Scientist: The surface this nanobody covers is a helical face of its target, a DUF1492 domain-containing protein, where hydrophobic side chains lie among glutamates.

The target sequence is MTTKEYLSQVYLLSVRVRTKQQQAAELRNNISGVSGIDYSGIKVQVTPTPKMQDSIDRLISLEELIAQEILELEQKKEKIVNQINRLRSPLHIQILKMRYIDFLGWEKIAKQTKYSTRQIYRLHQNAIREFQERNKI

The starting nanobody is QVQLQESGGGLVQAGGSLRLSCVASGRTISNDLTVWFRQAPGKERKFVAAIFRSKTYYAESVKGRFTISRDNAKNTVHLQMNSLKPEDTAVYYCHSLLVLSTPDYWGKGTQVTVSS

Modelled complex:
């Protein structure tokens, strides 16, 4: 696994979580639209049909999976942030956090740091090298 | 405004017990993913335990000694810490997240010190 692939794990996990959150929102809307049941509230007086009960069960299972994946994401984020903070260059720390923790594109990073895109590319390469040296990854 | 407040820390001898509490105000956290982290001075913040509805999760280093639980009537999550060791010395932080959205919330931390 390359250093860039390692640092990208936070983004990949965040996309996986967001995708499942979208699936849960769609499933919740389908249940609410058919039954009129509001699962954000607590007032449920209708006996579900077998198909409705299956959808409710899938939603519950999906929400539990999302919670587990959020926990995994938070743990990975904390580990990688700690590894980034080991760098000595404050600018390298800033660049890596903006790219790999905040998911900013290179154009936004250049704008916010007031460097050219070419300078940001070089700074990123140097930041990756320092990360590898400090963390042996 | 959502606020989390940790309490129950202190000084205890090895083998002793403490019970930490994380009380939420401004929002009900009964359907949140609530997580305890800890951070010793000069060390990385580490996962301790988490609870979501009826599901609980523990770091390997605390399994069998720590128990996380929820009191929904008091909008509170507890961490019962038994058989404490000097390596459990840290500031303990409560963190609460909505499963389907952001934002998330952190407490200010409570100090736990375990002497030998």
């Amino acid at each position: 696994m390359t250093t860039k692939e390692y640092l990208s794990q936070v983004y990949l996990l965040s996309v996986r979580v967001r995708t499942k959150q979208q699936q849960a929102a769609e499933l919740r809307n389908n249940i609410s639209g058919v039954s009129g049941i509001d699962y954000s509230g607590i007032k449920v007086q209708v006996t579900p049909t077998p198909k409705m009960q299956d959808s409710i069960d899938r939603l519950i299972s999906l929400e539990e999976l999302i919670a587990q994946e959020i926990l995994e994401l938070e743990q990975k984020k904390e580990k990688i942030v700690n590894q980034i903070n080991r760098l000595r260059s404050p600018l390298h720390i800033q660049i890596l956090k903006m790219r790999y923790i905040d998911f900013l594109g290179w154009e936004k990073i250049a704008k916010q740091t007031k460097y050219s895109t070419r300078q940001i590319y070089r700074l990123h390469q140097n930041a990756i090298r320092e990360f590898q040296e400090r963390n042996k990854i | 405004q959502v606020q989390l407040q940790e309490s129950g820390g202190g000084l205890v001898q090895a083998g002793g017990s403490l019970r930490l509490s994380c009380v939420a105000s401004g929002r009900t956290i009964s359907n949140d993913l609530t997580v305890w982290f800890r951070q010793a001075p000069g060390k990385e913040r580490k996962f301790v335990a988490a609870i979501f509805r009826s599901k609980t999760y523990y770091a390997e280093s605390v399994k069998g000694r720590f128990t996380i639980s929820r009191d929904n009537a008091k909008n509170t999550v507890h961490l019962q810490m038994n058989s404490l060791k000097p390596e459990d010395t840290a500031v303990y932080y409560c963190h609460s997240l909505l499963v389907l959205s952001t934002p998330d919330y952190w407490g200010k931390g409570t100090q736990v010190t375990v002497s030998s």

Numbering runs sequentially along each chain, with no antibody scheme. How do the two meet?

Colleague: Every structure and binding effect here is computed, not measured. The binder's L33, V35, F47, A50 and Y57 gather around the target's L71. From CDR2, F52 lies against the target's E63, E64 and A67, and R53 forms a salt bridge with E63. From CDR3, V99 rests on the target's I66 and A67 and makes a backbone hydrogen bond to Q21. Each mutant is built on and compared with the incumbent, the best design so far.

Scientist: How would you classify the predicted effect of F52L/L97V on affinity: enhancing, neutral or detrimental?

Colleague: Detrimental. Leucine only grazes the target's E63, E64 and A67, which the phenylalanine ring covers, while CDR3 position 97 trades the target's E74 for I70. Losing the broad ring may be the cost, but the two edits aren't separated.

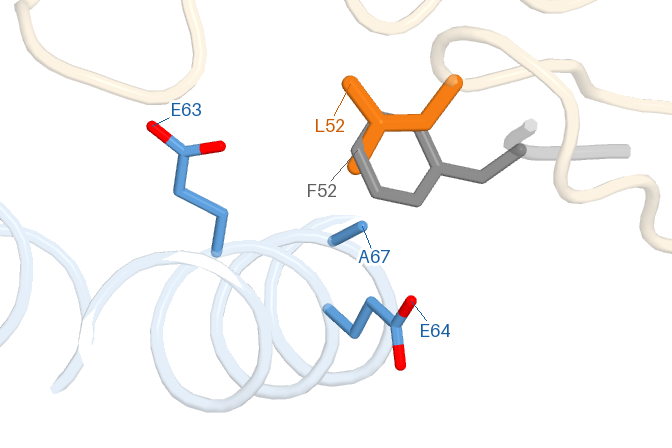
F52L beside the target's E63, E64 and A67, with the old side chain gray, the new one orange and target residues blue. The close-ups each come from a single predicted structure, whose polar contacts are dashed; the discussion ignores those that don't recur across predictions.

Scientist: Is predicted binding impaired by L33G?

Colleague: Yes, impaired. L33 in CDR1 sits against the target's I70 and L71, and with glycine no reliable binding arrangement emerges. Removing the side chain presumably strips a hydrophobic contact and makes the loop floppier.

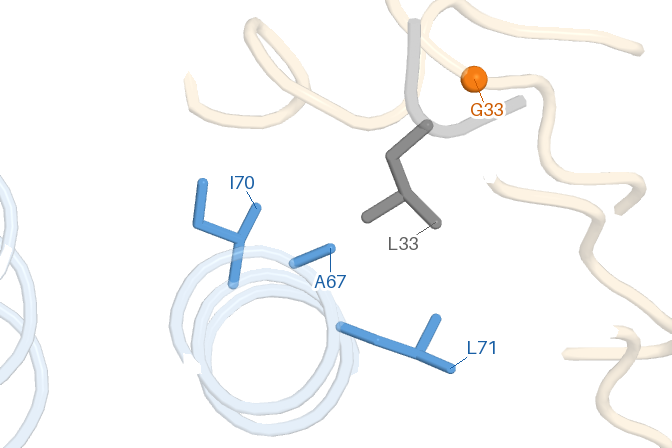
L33G, laid onto the incumbent's pose, with the target's A67, I70 and L71.

Scientist: Would V35T tighten or loosen the modelled grip on the target?

Colleague: Tighten it, so this becomes the incumbent. Threonine is about valine's size but carries a hydroxyl, and it meets the target's L71 more lightly. Nearby, the binder's K46 gains contact with the target's E78, and its E44 swaps a salt bridge to R86 for a hydrogen bond to N85, while L97 leaves E74. The benefit may come from this resettling, since the local contact doesn't explain it.

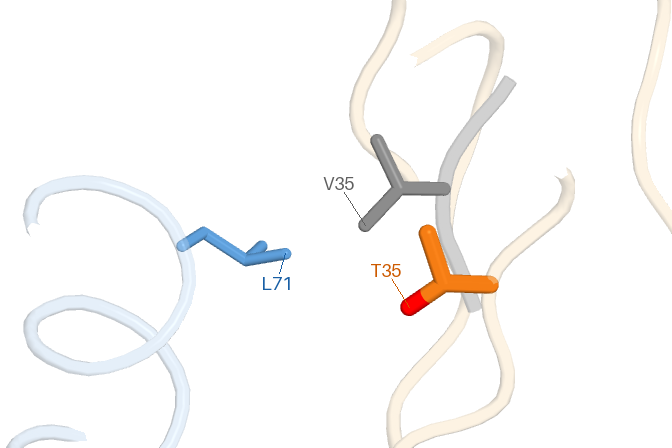
V35T next to the target's L71.

Scientist: Rate F52Y as positive, negative or null for predicted affinity.

Colleague: Strongly negative. Tyrosine covers the same target residues, E63, E64 and A67, though the neighboring R53 stops nestling against E63. That hardly accounts for so large a drop. Perhaps the added hydroxyl is crowded or poorly solvated beside the glutamates.

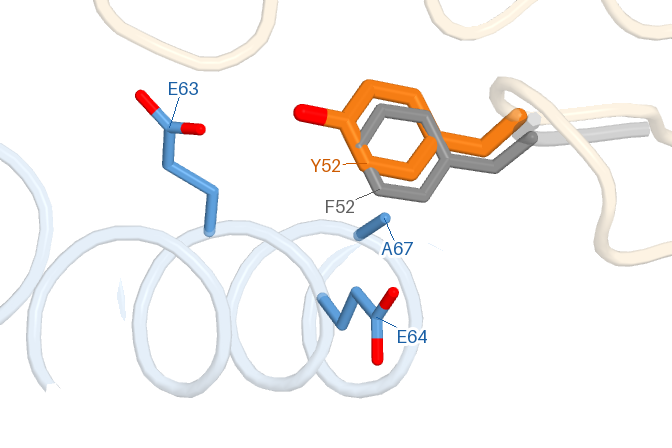
F52Y with the target's E63, E64 and A67.

Scientist: What does L100A do to computed affinity?

Colleague: Affinity increases, and the edit joins V35T in the incumbent. Leucine at this CDR3 position presses on the target's A24 and E63, whereas alanine just brushes those two, Q21 and R28. The binder's R53 gains a salt bridge to E64, and its F37 reaches E74. My inference is that less bulk in this largely polar spot lets the rest seat better.

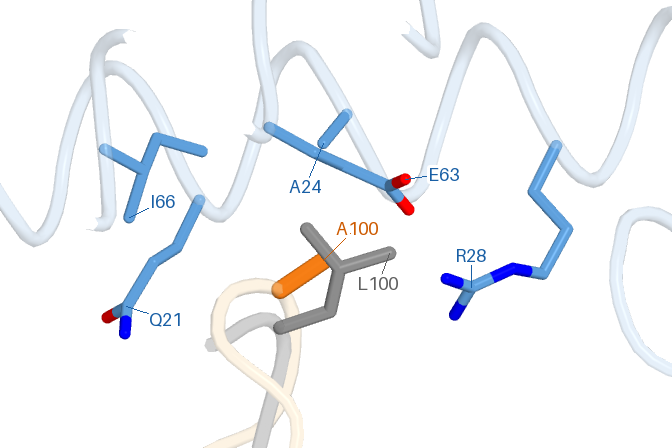
L100A among the target's Q21, A24, R28, E63 and I66.

Scientist: Is L33N/R53K predicted to be enhancing, neutral or detrimental?

Colleague: Severely detrimental, with no dependable docking. In the incumbent, L33 covers the target's A67, I70 and L71, a poor setting for polar asparagine. R53 bridges E63 and E64 and hydrogen-bonds to the backbone of I60, which lysine may struggle to match. Either edit could contribute.

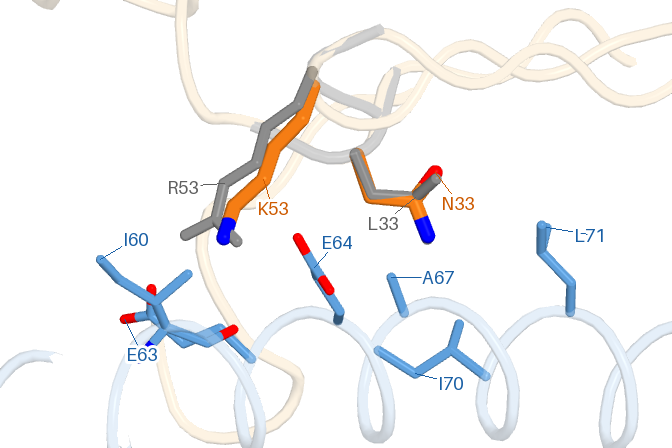
L33N/R53K, laid onto the incumbent's pose, with the target's I60, E63, E64, A67, I70 and L71.

Scientist: Does S54G impair binding in the model?

Colleague: No, it's preserved, and the incumbent stays. Neither serine nor glycine at this CDR2 position keeps a lasting contact with the target, so there seems little to lose or gain.

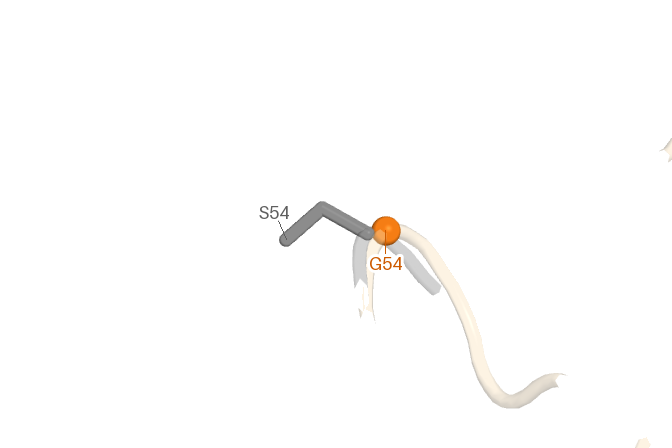
S54G, with no target residue near enough to be drawn.

Scientist: Would you expect A100G to tighten or loosen the grip?

Colleague: Loosen it. Glycine still skims the target's Q21, A24 and R28, but the binder's V99 next door loses I70 and shifts its backbone hydrogen bond from Q21 to R28. Alanine's methyl may keep the loop in shape without leucine's bulk.

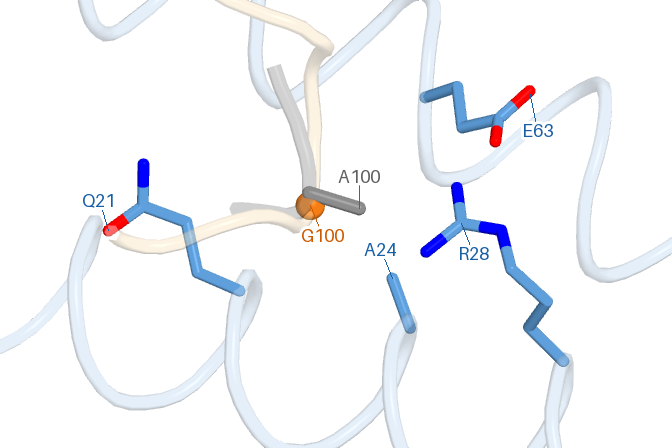
A100G with the target's Q21, A24, R28 and E63.

Scientist: Is L33V/A100S positive, negative or null for computed affinity?

Colleague: Very negative, most likely. The shorter valine keeps the target's A67 but no longer reaches I70 or L71. Serine gains a hydrogen bond to the target's R28, yet the binder's V99 also loses I70. Uncovering that hydrophobic patch probably outweighs the new bond, though I can't divide the loss between the edits.

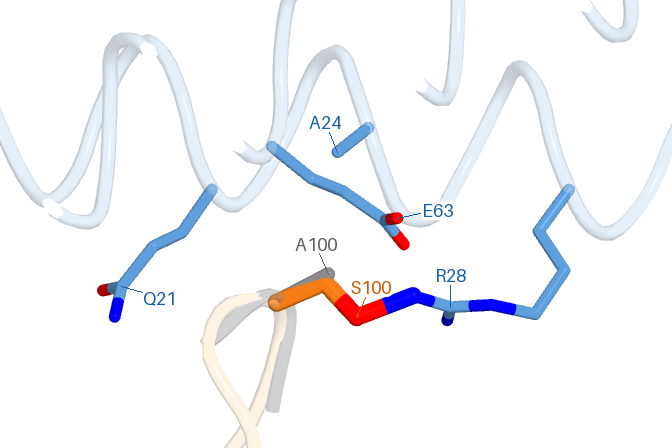
A100S with the target's Q21, A24, R28 and E63.

Scientist: Evaluate the predicted effect of R53K on its own.

Colleague: Affinity decreases. Lysine keeps the salt bridge to the target's E63 but loses E64 and the I60 backbone. Arginine's wide guanidinium group can serve several partners at once, so charge alone seems insufficient. The loss is milder than with L33N/R53K, suggesting that asparagine adds harm of its own there.

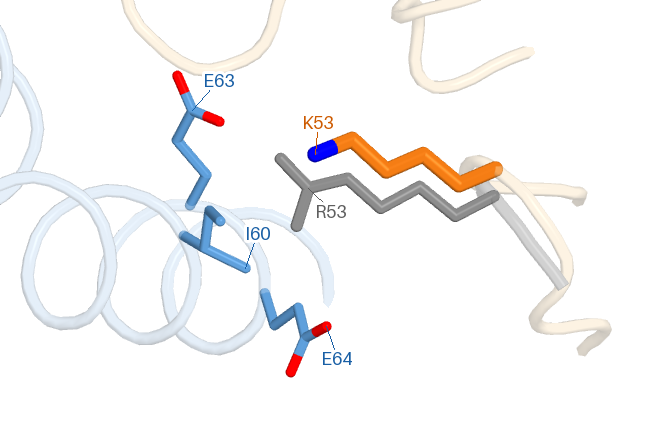
R53K with the target's I60, E63 and E64.

Scientist: How would you classify A50F in the predictions?

Colleague: Highly detrimental. Both residues at this CDR2 position touch the target's L71, but with phenylalanine the binder's L33 loses L71, and its K46 and F47 let go of E78. Despite some added contact at R53 and A100, the ring appears to wedge its neighbors away from the helix.

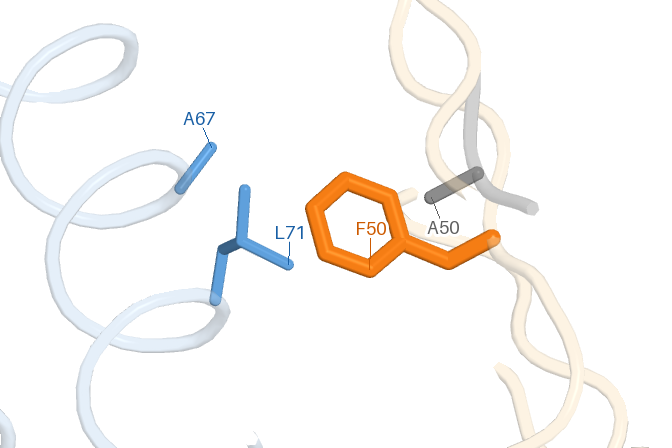
A50F with the target's A67 and L71.

Scientist: Is modelled binding impaired by F52D/A100G?

Colleague: Yes, and the nanobody docks differently. Position 52 leaves the target's E63, E64 and A67 for a salt bridge with R58, while glycine 100 ends up faintly touching S61. Aspartate would plausibly be repelled by the glutamates at the original site, but A100G is unfavorable alone, so F52D can't take all the blame.

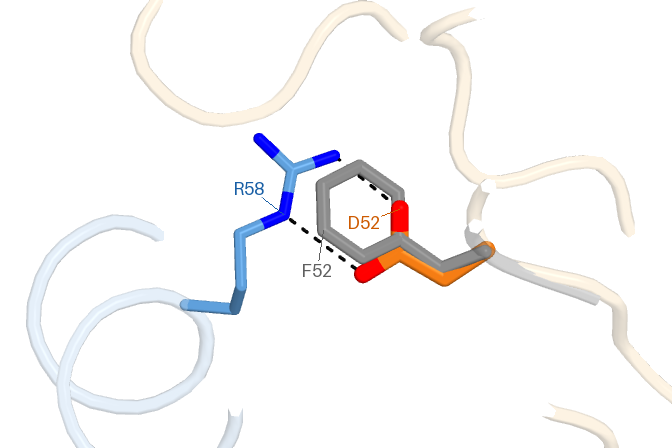
F52D and the target's R58, with the old binder laid onto the new pose.

Scientist: Would R53N tighten or loosen the predicted hold?

Colleague: Loosen it. Short, neutral asparagine only just reaches the target's E64, giving up both salt bridges and the hydrogen bond to I60. Taken with lysine, this suggests the site needs both arginine's charge and its spread of hydrogen-bond donors.

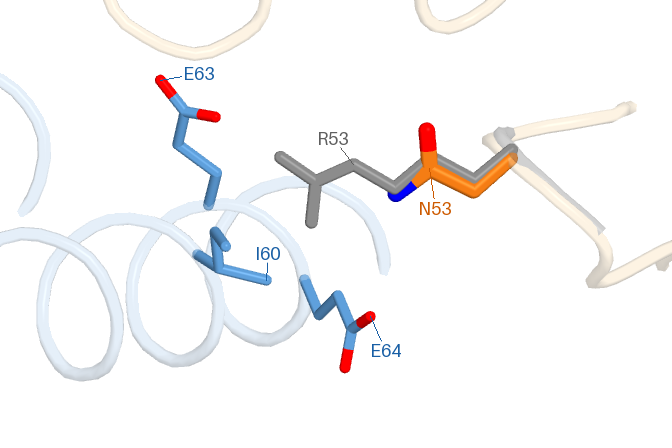
R53N with the target's I60, E63 and E64.

Scientist: Rate N31D/Y57N for expected affinity.

Colleague: Positive, most likely, and both edits enter the incumbent alongside V35T and L100A. In CDR2, asparagine 57 keeps tyrosine's contact with the target's L71. In CDR1, position 31 goes from a glancing touch on E63 to placing a like charge near it, and the binder's L33 loses A67. These contacts don't explain the gain, and neither edit can be credited individually.

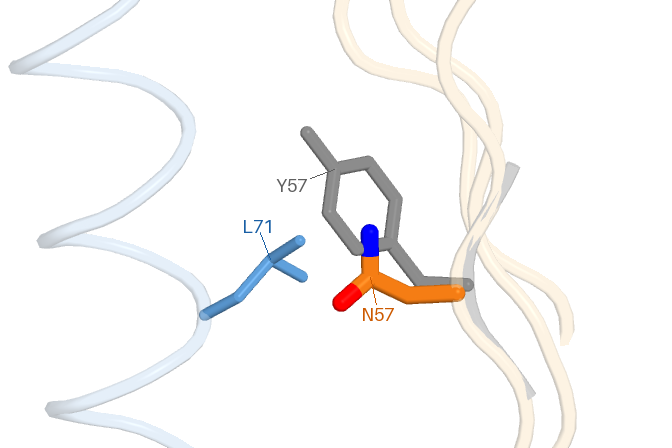
Y57N next to the target's L71.

Scientist: How does computed affinity respond to L33M/F52L?

Colleague: It falls sharply, and the model finds no convincing complex. The edits alter both the leucine on the target's I70 and L71 and the ring on E63, E64 and A67. The replacements are hydrophobic too, so shape probably matters, although their separate effects are unknown.

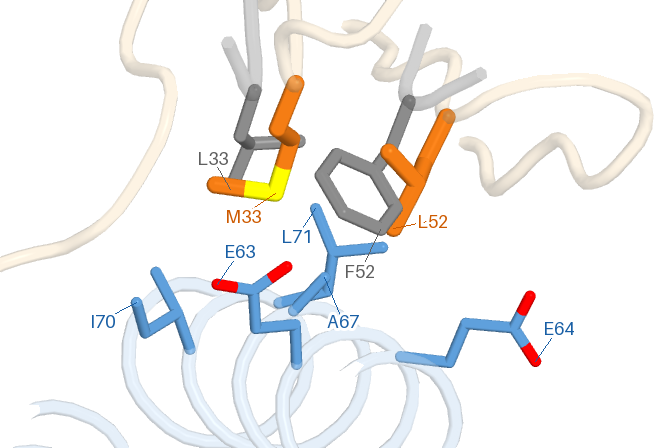
L33M/F52L with the target's E63, E64, A67, I70 and L71.

Scientist: Classify the predicted effect of N57K/S101G.

Colleague: Markedly detrimental, with the binder's placement left uncertain. In the incumbent, N57 lies against the target's L71, and S101 in CDR3 lightly touches Q21. A long, charged lysine may sit badly by that leucine, or glycine may slacken the loop. This mutant can't tell us which.

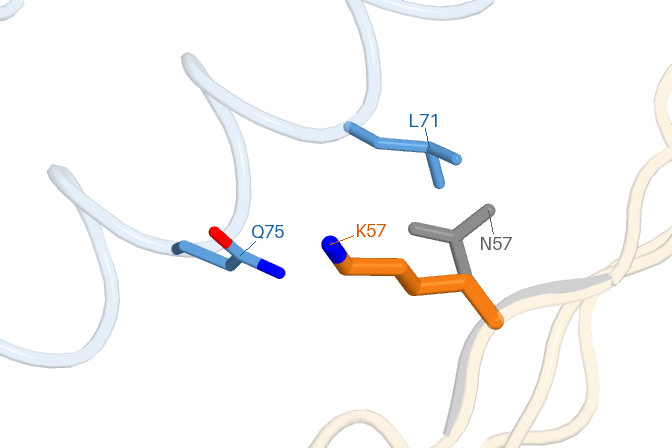
N57K, laid onto the incumbent's pose, with the target's L71 and Q75.

Scientist: Is binding expected to suffer with L97M?

Colleague: No, it's about the same, so the incumbent is kept. Leucine has only a marginal contact with the target's I70, and methionine an equally marginal one with Q21. This position seems to bear little of the load.

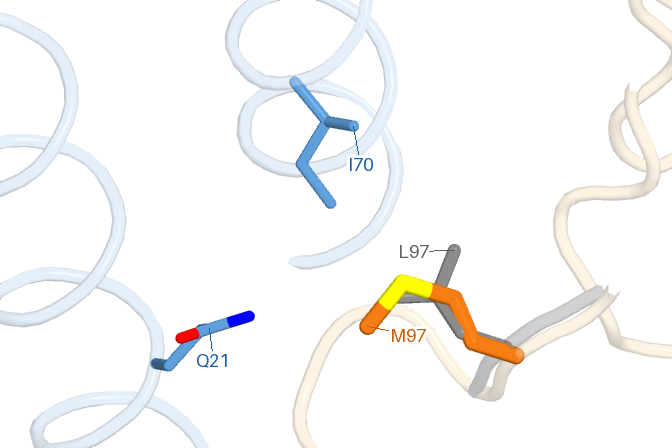
L97M with the target's Q21 and I70.

Scientist: Would S101R tighten or loosen the grip in the model?

Colleague: Neither, likely, and it isn't adopted. Serine's faint contact with the target's Q21 gives way to a positive charge near R28. That could repel, but a flexible side chain at the interface's edge can presumably turn toward water.

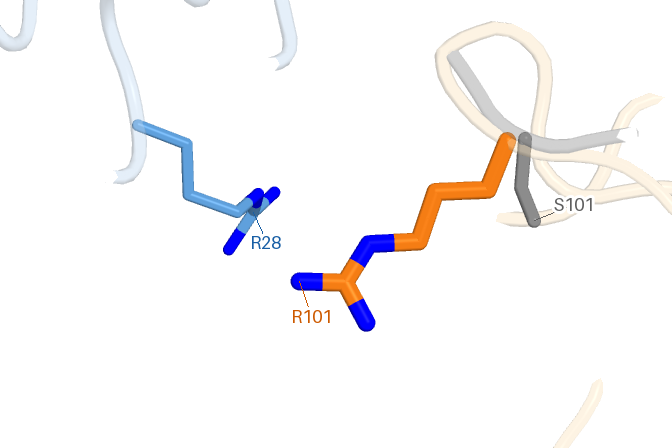
S101R near the target's R28.

Scientist: Which design comes out best overall?

Colleague: The one carrying N31D/V35T/Y57N/L100A. It is predicted to bind far better than the starting nanobody, with a confidently modelled interface.

Its sequence is QVQLQESGGGLVQAGGSLRLSCVASGRTISDDLTTWFRQAPGKERKFVAAIFRSKTNYAESVKGRFTISRDNAKNTVHLQMNSLKPEDTAVYYCHSLLVASTPDYWGKGTQVTVSS

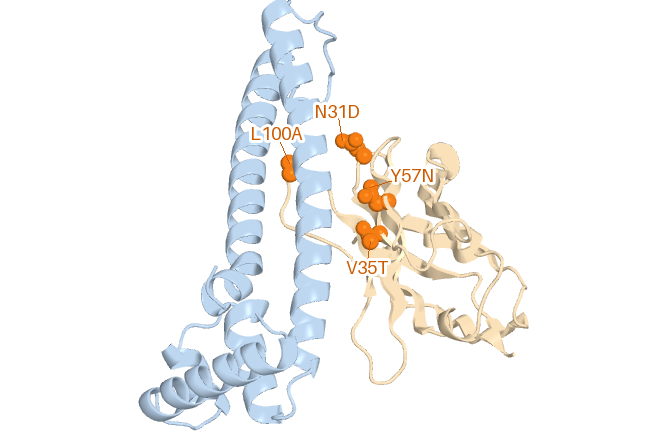
The whole final complex, with the target pale blue, the binder pale orange and the side chains that differ from the start as orange spheres.

Scientist: So what does this target want from a binder?

Colleague: The predictions favor closely fitted cover for the target's hydrophobic A67, I70 and L71. On the binder, that means leucine at 33, small alanine at 50 and phenylalanine at 52, with V99 resting on the same helix and bonding through its backbone to the target's Q21. The acidic E63 and E64 are best met by arginine at 53, which also reaches the I60 backbone, with the binder's K55 adding a salt bridge to E64. Framework residues F37, E44, K46 and F47 extend the contact toward the target's E74, E78, V81, N85 and K97, though no edit probes them.

Threonine is preferred to valine at binder position 35, and alanine to both leucine and glycine at 100. D31 and N57 are supported only as a pair, while 54, 97 and 101 tolerate the single edits tried. The predictions argue against removing the side chain at 33, adding bulk at 50, putting a hydroxyl on the ring at 52, or trading arginine 53 for lysine or asparagine.